The target is a bacterial protein containing a 4-fold beta flower domain, and the sequence used here may be just one domain of it. The binder is a 119-residue nanobody.

Target sequence: METTLYDHKGNPVCYLENDGIFYLFDGKQAGYIEENIVYAFTGHHLGWFEEGWIRDHKGRRVFYTSSATGSGPVTPTRHAKPLKASKRGPIKKEIRHRPRVKPVKSSSWSALSGEMFFYQ

Starting nanobody: QVQLQESGGGLVQAGGSLRLSCAASGSLSSDSVMGWYRQAPGKLRELVAAILSSGSTNYADSVKGRFTISRDNAKNTVYLQMNSLKAEDTAVYYCNARDYLPTYLVIYWGQGTQVTVSS

Modelled complex:
């Protein structure tokens, strides 16, 4: 089962597979999840995936999914997904940094959007 | 195998400027991501700026408006123009490249260059 992640304009950015990897639609591996914690392949902690949302270090919304729940503004209309290219090969994960303390959830959208969220 | 070589670090007074360069010893793919990270003593390495081969950029909040990342794909070189330097910018600056090859991703790190900002 896969989960598509949409930005604040409803554009599909990436999808999460059962292997815990976030894939861009061109097949590049962007990042990964460990439990509900989102990481870059450099080991940097990026945020959290909870209740159908990815949130940044300030608790602001980065991406939503079709299962997004909770109070706040209505999610944007989702745009059509592109076709998925062949997945690129495996990536060595660097040693993970300690996760930051989880902030209070914000109703605001993050200034980070799109694939650049993964290149922190 | 690609090696990254930083240059341009040094001692500078607060308010001053430095330009860092990082040259890769070989060609990177058209999908590569290059960037600068920094690490002060006792702290985790943190992003300063990243740039895609397309020219799209991302900056840490602490450096927005003061630092500019740029890239010369023909020279396989990334630059960091650092203006309005503050004592808090003192760190070892590391070049990074994420090279997306068809079958795998390779991550390269430079050895680092010291930047020291004095008052």
């Amino acid at each position: 089962m896969e989960t598509t992640l949409y930005d604040h304009k409803g554009n599909p950015v990436c999808y999460l597979e059962n292997d815990g990897i976030f894939y861009l639609f061109d097949g590049k591996q962007a990042g990964y999840i460990e439990e509900n914690i989102v990481y870059a392949f450099t080991g940097h902690h990026l945020g959290w995936f909870e209740e159908g949302w990815i949130r940044d270090h300030k608790g602001r919304r980065v991406f939503y999914t079709s299962s997004a729940t909770g109070s706040g503004p209505v999610t944007p209309t989702r745009h059509a997904k592109p076709l998925k290219a062949s997945k690129r090969g495996p990536i060595k994960k660097e040693i993970r940094h300690r996760p930051r303390v989880k902030p209070v959830k914000s109703s605001s959208w993050s200034a980070l959007s799109g694939e650049m969220f993964f290149y922190q | 195998q690609v090696q990254l070589q930083e240059s341009g670090g040094g001692l500078v007074q607060a308010g001053g400027s430095l330009r860092l360069s990082c040259a890769a010893s070989g060609s990177l793919s058209s999908d590569s991501v290059m960037g600068w990270y920094r690490q002060a003593p006792g702290k985790l390495r943190e992003l300063v700026a990243a740039i895609l081969s397309s020219g799209s950029t991302n900056y840490a909040d602490s450096v927005k408006g003061r630092f500019t990342i740029s890239r010369d794909n023909a020279k396989n070189t990334v630059y960091l123009q650092m203006n309005s330097l503050k004592a808090e910018d003192t760190a070892v600056y590391y070049c990074n490249a994420r090279d997306y090859l068809p079958t795998y991703l390779v991550i390269y790190w430079g050895q680092g260059t010291q930047v020291t900002v004095s008052s």

Numbering runs sequentially along each chain, rather than following an antibody scheme. The site is mostly loops, including target residues D26 to Q29, F41 to H44 and K87 to H97, along with helical E115 and M116 and the terminal Y119 and Q120. The nanobody meets it with all three CDRs and part of its framework.

Every structure and outcome here is a model's prediction, and none has been checked by experiment. Each variant is made from, and compared with, the best design so far, which I call the reference.

## L105T in CDR3

We begin with L105T, at a leucine that rests against target I91. The predicted result is a large gain in affinity, and this variant becomes the reference.

Threonine keeps the I91 contact, and its backbone now hydrogen bonds to that of target P90, while a backbone bond between binder T103 and target G89 disappears. A smaller, beta-branched residue probably lets CDR3 settle differently against this target loop.

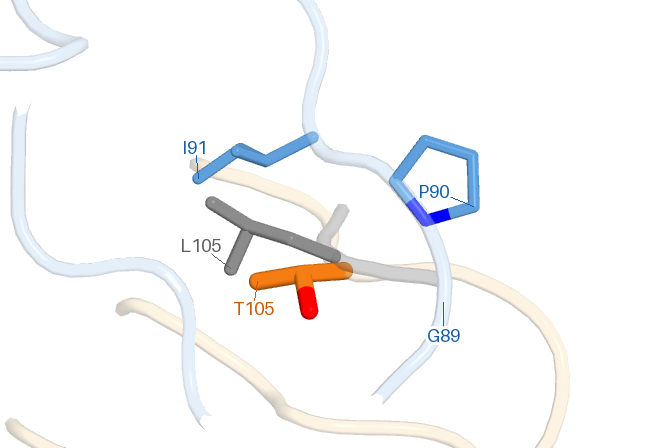
Binder substitution L105T beside target G89, P90 and I91, with the old side chain gray, the new one orange and target residues blue. Throughout, dashed lines are the polar contacts of just the one model drawn; the discussion ignores those that don't recur across predictions.

## L52I in CDR2

L52I changes a leucine lying against target M116 and Y119. Judged against the reference, the modelled hold on the target is firmer, so I52 is carried forward.

Isoleucine touches the same two residues, but new hydrogen bonds appear elsewhere, from binder N58, R98 and Y100 to the backbones of target M116, A30 and Q29, respectively. Moving the branch point may seat the nanobody better while keeping this patch hydrophobic.

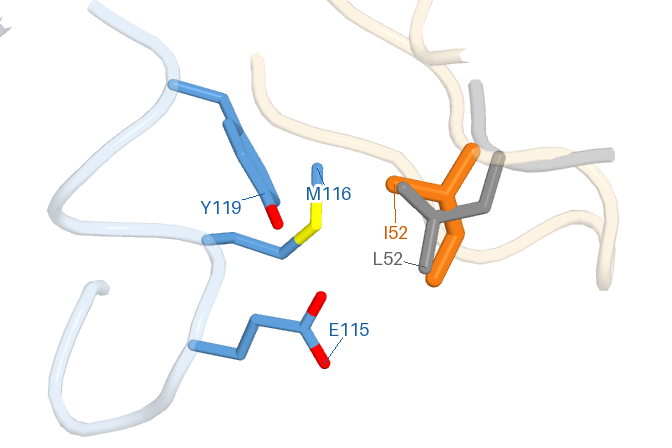
Binder substitution L52I with target E115, M116 and Y119.

## T105L in CDR3

T105L restores the original leucine, now alongside I52. In the reference, T105 touches target I91, pairs with the P90 backbone and also hydrogen bonds to the G89 backbone. The substitution hurts predicted binding, and T105 stays.

Leucine retains only the I91 contact. It has no hydroxyl to offer, and its extra bulk may hold the two backbones apart.

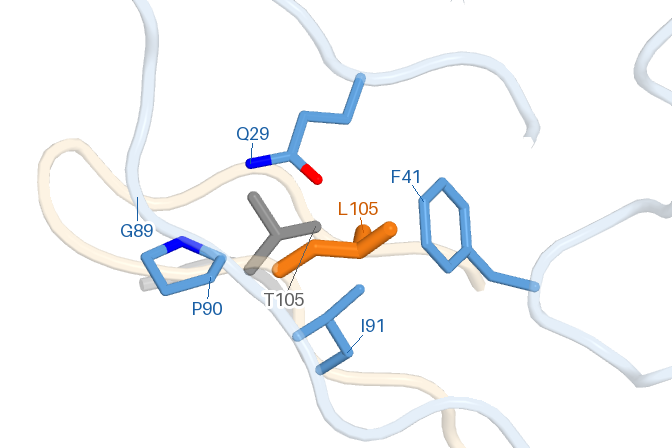
Binder substitution T105L with target Q29, F41, G89, P90 and I91.

## R98Y in CDR3

R98Y replaces an arginine that lies against target I91 and Y119 and hydrogen bonds to the A30 backbone. It is expected to improve binding and joins the reference.

The tyrosine gives up the A30 bond and sits against target T42 and Y119. Binder Y100 meanwhile trades its bond to target Q29 for one to Y119. An aromatic ring plausibly suits these uncharged surroundings better than a partly buried positive charge.

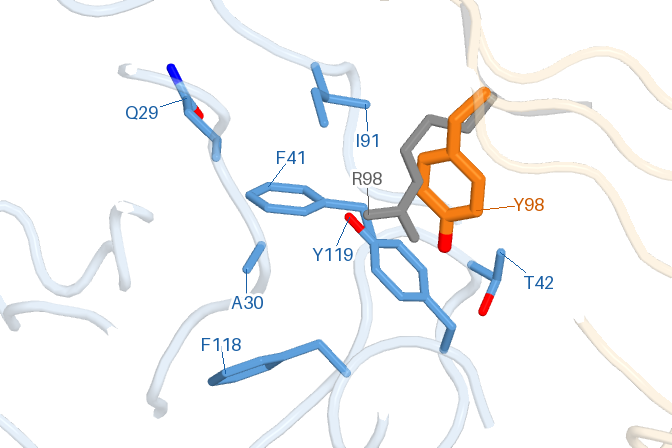
Binder substitution R98Y with target Q29, A30, F41, T42, I91, F118 and Y119.

## S56F in CDR2

S56F alters a serine that only grazes target M116. Relative to the reference, the computed association is about the same, and we keep serine.

Phenylalanine makes no more of M116 than serine does. The position seems too peripheral for the ring to bury useful surface.

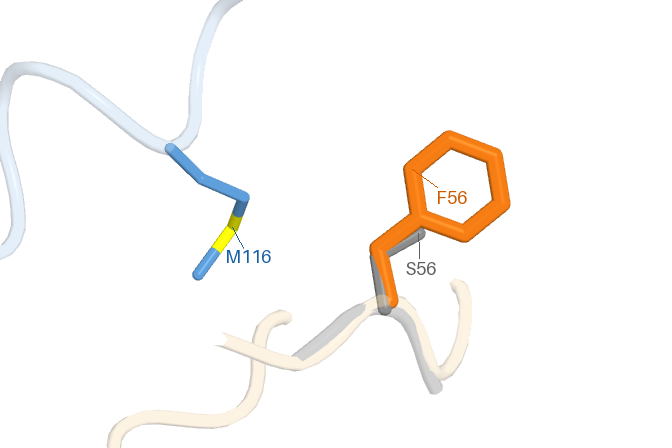
Binder substitution S56F with target M116.

## T105W in CDR3

T105W puts tryptophan where threonine contacts target I91 and pairs with the P90 backbone. Predicted affinity falls sharply, so the reference is unchanged.

The tryptophan still reaches I91, but the P90 pairing is gone, as is a backbone bond between binder P102 and target G89. The indole is probably too large to let the loops lie close together.

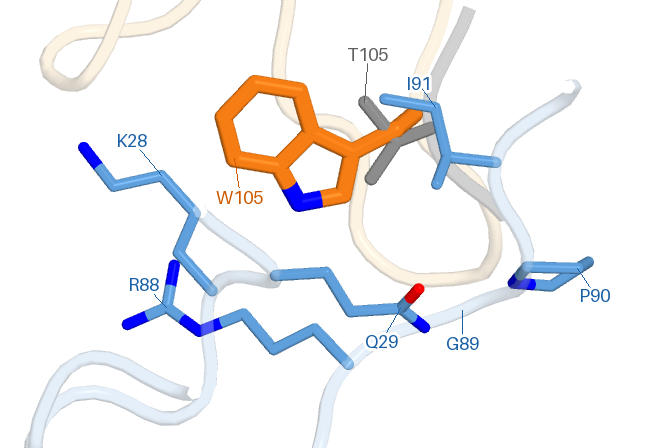
Binder substitution T105W with target K28, Q29, R88, G89, P90 and I91.

## D31L in CDR1

D31L replaces an aspartate with mixed surroundings: it forms a salt bridge with target R88 and a backbone hydrogen bond to K28, but lies close to the like-charged D26. The variant's predicted grip is tighter, and it becomes the reference.

Leucine nestles against all three target residues. Binder Y100 also gains contact with R88 and recovers its Q29 bond, and binder L101 pairs with the target G89 backbone. I infer that relief from repulsion, together with contact along the aliphatic stems of lysine and arginine, outweighs the lost salt bridge.

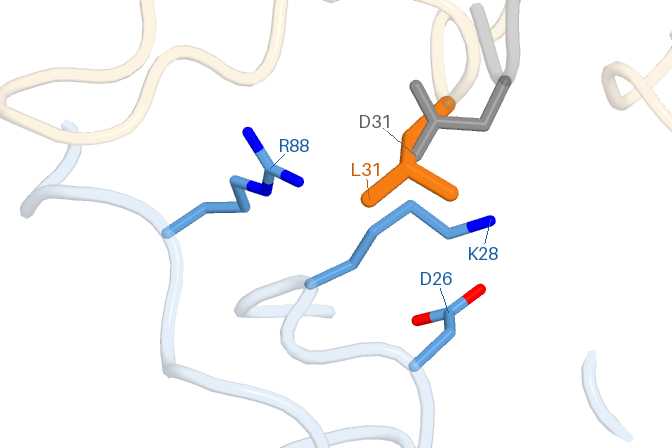
Binder substitution D31L with target D26, K28 and R88.

## N58I in CDR2

Now consider N58I, at an asparagine resting on target M116. The model says it hurts binding, so N58 remains.

Isoleucine keeps M116 and adds target Y119, yet binder Y100 loses its hydrogen bonds to both Q29 and Y119 of the target. The added local contact may come at the price of a less favorable fit across the interface.

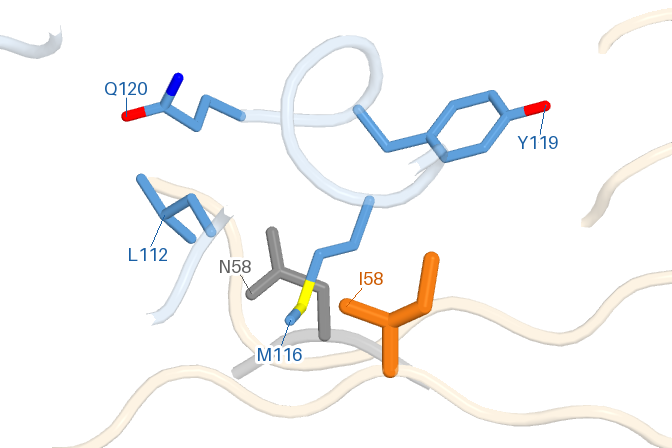
Binder substitution N58I with target L112, M116, Y119 and Q120.

## S56G in CDR2

S56G removes the side chain of the serine that brushes target M116. It is expected to leave binding essentially as is, and is not adopted.

Glycine is just as marginal a neighbor of M116. With phenylalanine also neutral, this side chain appears to contribute little.

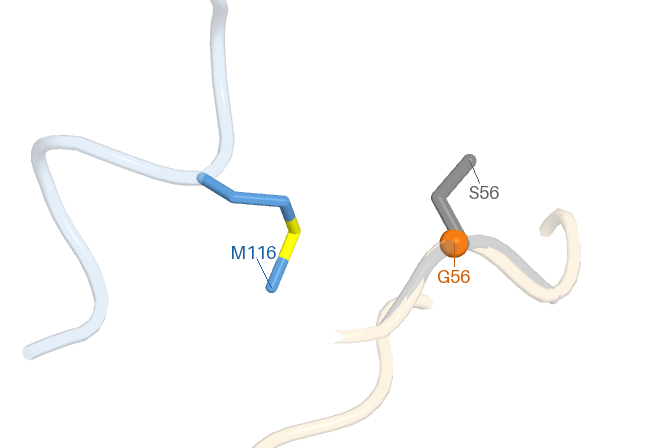
Binder substitution S56G with target M116.

## V33I in CDR1

V33I adds one carbon to a valine that sits against target Y119. Relative to the reference, it weakens the modelled association, and valine stays.

Isoleucine still touches Y119, but binder I52 no longer does. The binder residues around this tyrosine probably fit snugly already, so enlarging one displaces another.

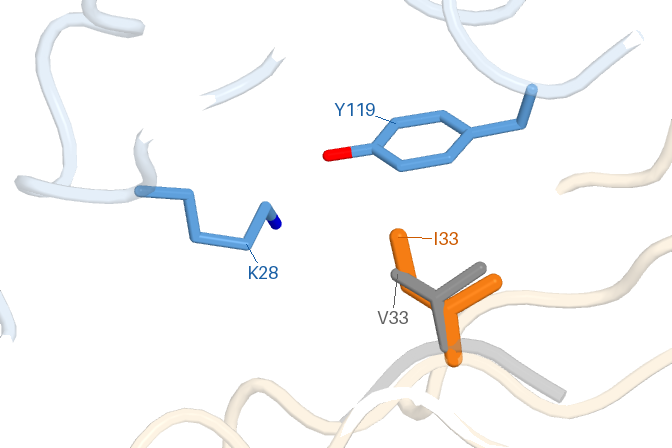
Binder substitution V33I with target K28 and Y119.

## T105N in CDR3

T105N substitutes another polar residue for the threonine that bonds to the target G89 and P90 backbones and touches I91. The prediction is a large loss of affinity, and T105 is retained.

Asparagine reproduces all three interactions, so the local contacts do not explain the drop. Elsewhere, binder L101 loses its pairing with target G89, and binder L31 and Y100 lose contact with target D26 and R88, respectively. Threonine's branched shape may support the loop in a way that polarity alone cannot.

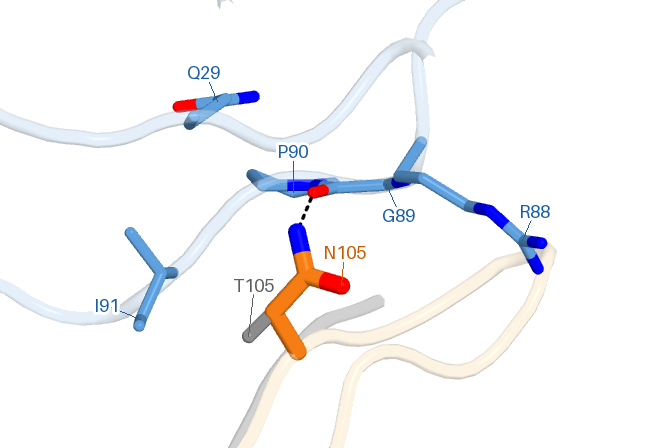
Binder substitution T105N with target Q29, R88, G89, P90 and I91.

## I107Y in CDR3

I107Y changes an isoleucine tucked among target F41, T42 and I91. Against the reference, the computed hold is much looser, and the variant is set aside.

Tyrosine keeps T42 and I91 and gains a hydrogen bond to target E94, but loses F41. Binder framework residues Y37 and R45 also let go of target H44. The ring likely fits this hydrophobic recess poorly, and the new bond does not compensate.

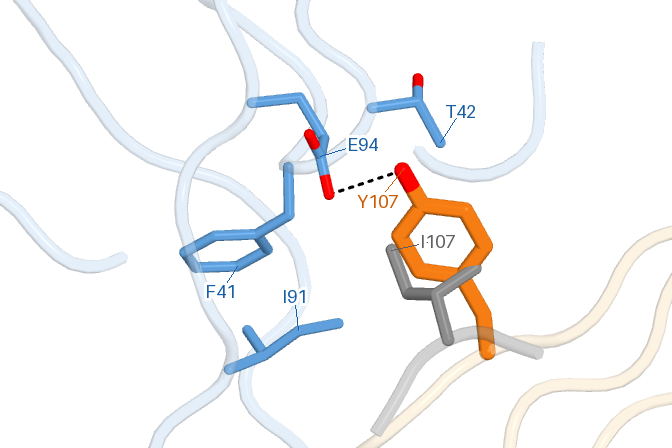
Binder substitution I107Y with target F41, T42, I91 and E94.

## P102L in CDR3

Take P102L, at a proline whose backbone hydrogen bonds to that of target G89. It makes no real difference to predicted binding, so proline stays.

Leucine preserves the bond and adds contact with target R88. The main chain seems to be what counts here, although the extra contact could be offsetting a loss of proline's rigidity.

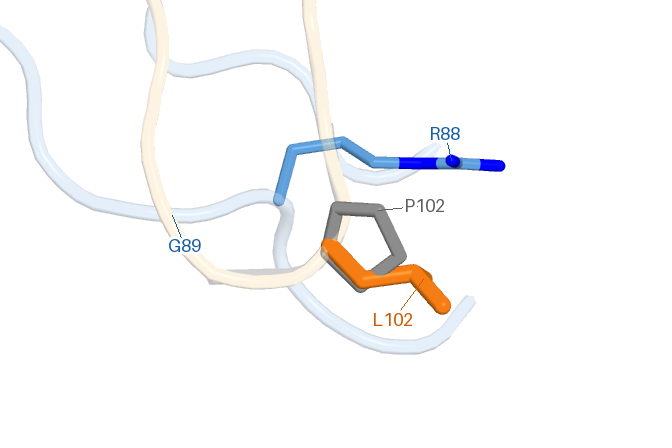
Binder substitution P102L with target R88 and G89.

## Y104I in CDR3

Y104I replaces a tyrosine that skims target G89 and P90. Binding is expected to stay about level, and the reference stands.

Isoleucine is equally loosely engaged. Although it directly precedes the sensitive T105, this side chain probably lies mostly outside the interface.

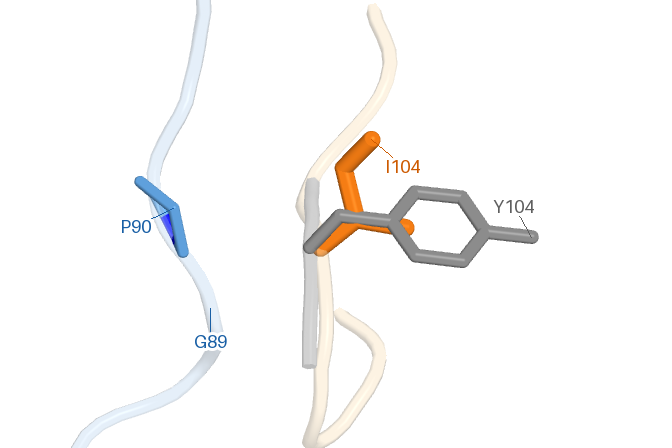
Binder substitution Y104I with target G89 and P90.

## I107V in CDR3

I107V trims one carbon from the isoleucine contacting target F41, T42 and I91. This weakens the predicted association, and I107 is kept.

Valine reaches only I91, and binder Y100 loses its bond to target Q29. Taken with the tyrosine result, this suggests a recess that isoleucine fills, valine underfills and an aromatic ring overcrowds.

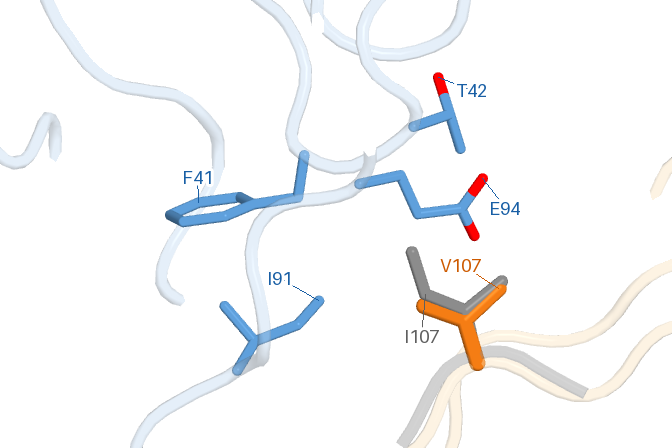
Binder substitution I107V with target F41, T42, I91 and E94.

## Y104F in CDR3

Y104F removes the hydroxyl from the tyrosine at the edge of target G89 and P90. Predicted affinity is roughly at parity, so we keep tyrosine.

Phenylalanine makes the same glancing contacts. Neither the hydroxyl nor, judging from isoleucine, the ring appears to matter much.

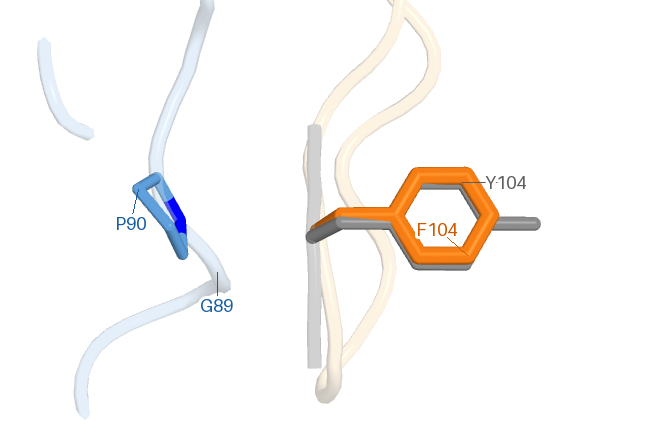
Binder substitution Y104F with target G89 and P90.

## N58S in CDR2

N58S shortens the asparagine lying against target M116. The modelled hold is looser than that of the reference, which keeps N58.

Serine still touches M116, but binder Y100 loses its bond to the target Q29 backbone, as it does with N58I. Asparagine's size and polarity may help position the nanobody, though its own contacts do not show how.

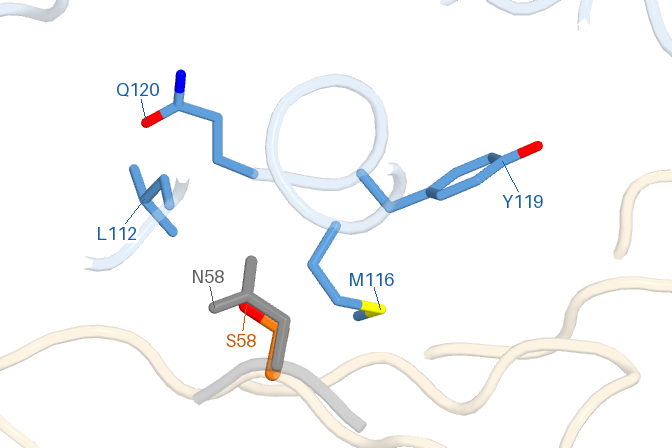
Binder substitution N58S with target L112, M116, Y119 and Q120.

## What the target favors

The best design is D31L/L52I/R98Y/L105T. It is predicted to bind far better than the starting nanobody, and its interface is modelled with confidence.

Its sequence: QVQLQESGGGLVQAGGSLRLSCAASGSLSSLSVMGWYRQAPGKLRELVAAIISSGSTNYADSVKGRFTISRDNAKNTVYLQMNSLKAEDTAVYYCNAYDYLPTYTVIYWGQGTQVTVSS

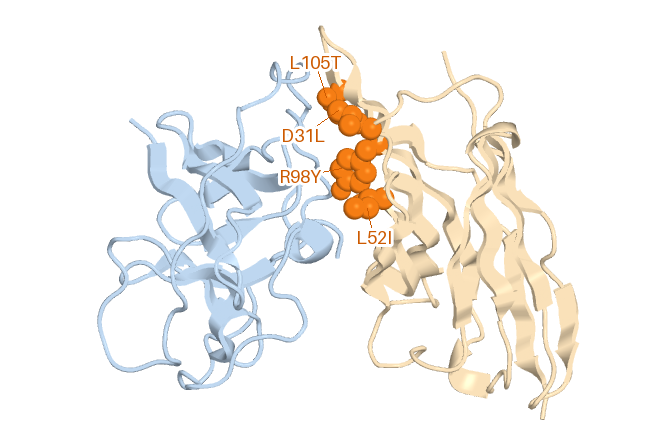
The whole final complex, with the target pale blue, the binder pale orange and side chains that differ from the start as orange spheres.

The predictions favor a CDR3 that lies close along target G89 to I91, with backbone hydrogen bonds from binder residues 101, 102 and 105. Threonine is strongly preferred at 105, over leucine, tryptophan and even asparagine. Binder position 107 wants isoleucine against target F41, T42 and I91, with both valine and tyrosine disfavored.

Around target M116 and Y119, the preferred binder residues are valine at 33, isoleucine at 52, asparagine at 58 and tyrosine at 98. Beside target D26, K28 and R88, leucine at binder position 31 does better than aspartate. Binder Y100 links target K28, Q29, R88 and Y119, and framework residues Y37, L44, R45, L47 and W109 complete the interface, though none of these is varied here.

The tested side chains at binder positions 56, 102 and 104 make little predicted difference. The models argue against extra bulk at 33, 105 and 107, against the original charges at 31 and 98, and against assuming that one more contact or hydrogen bond means a better fit.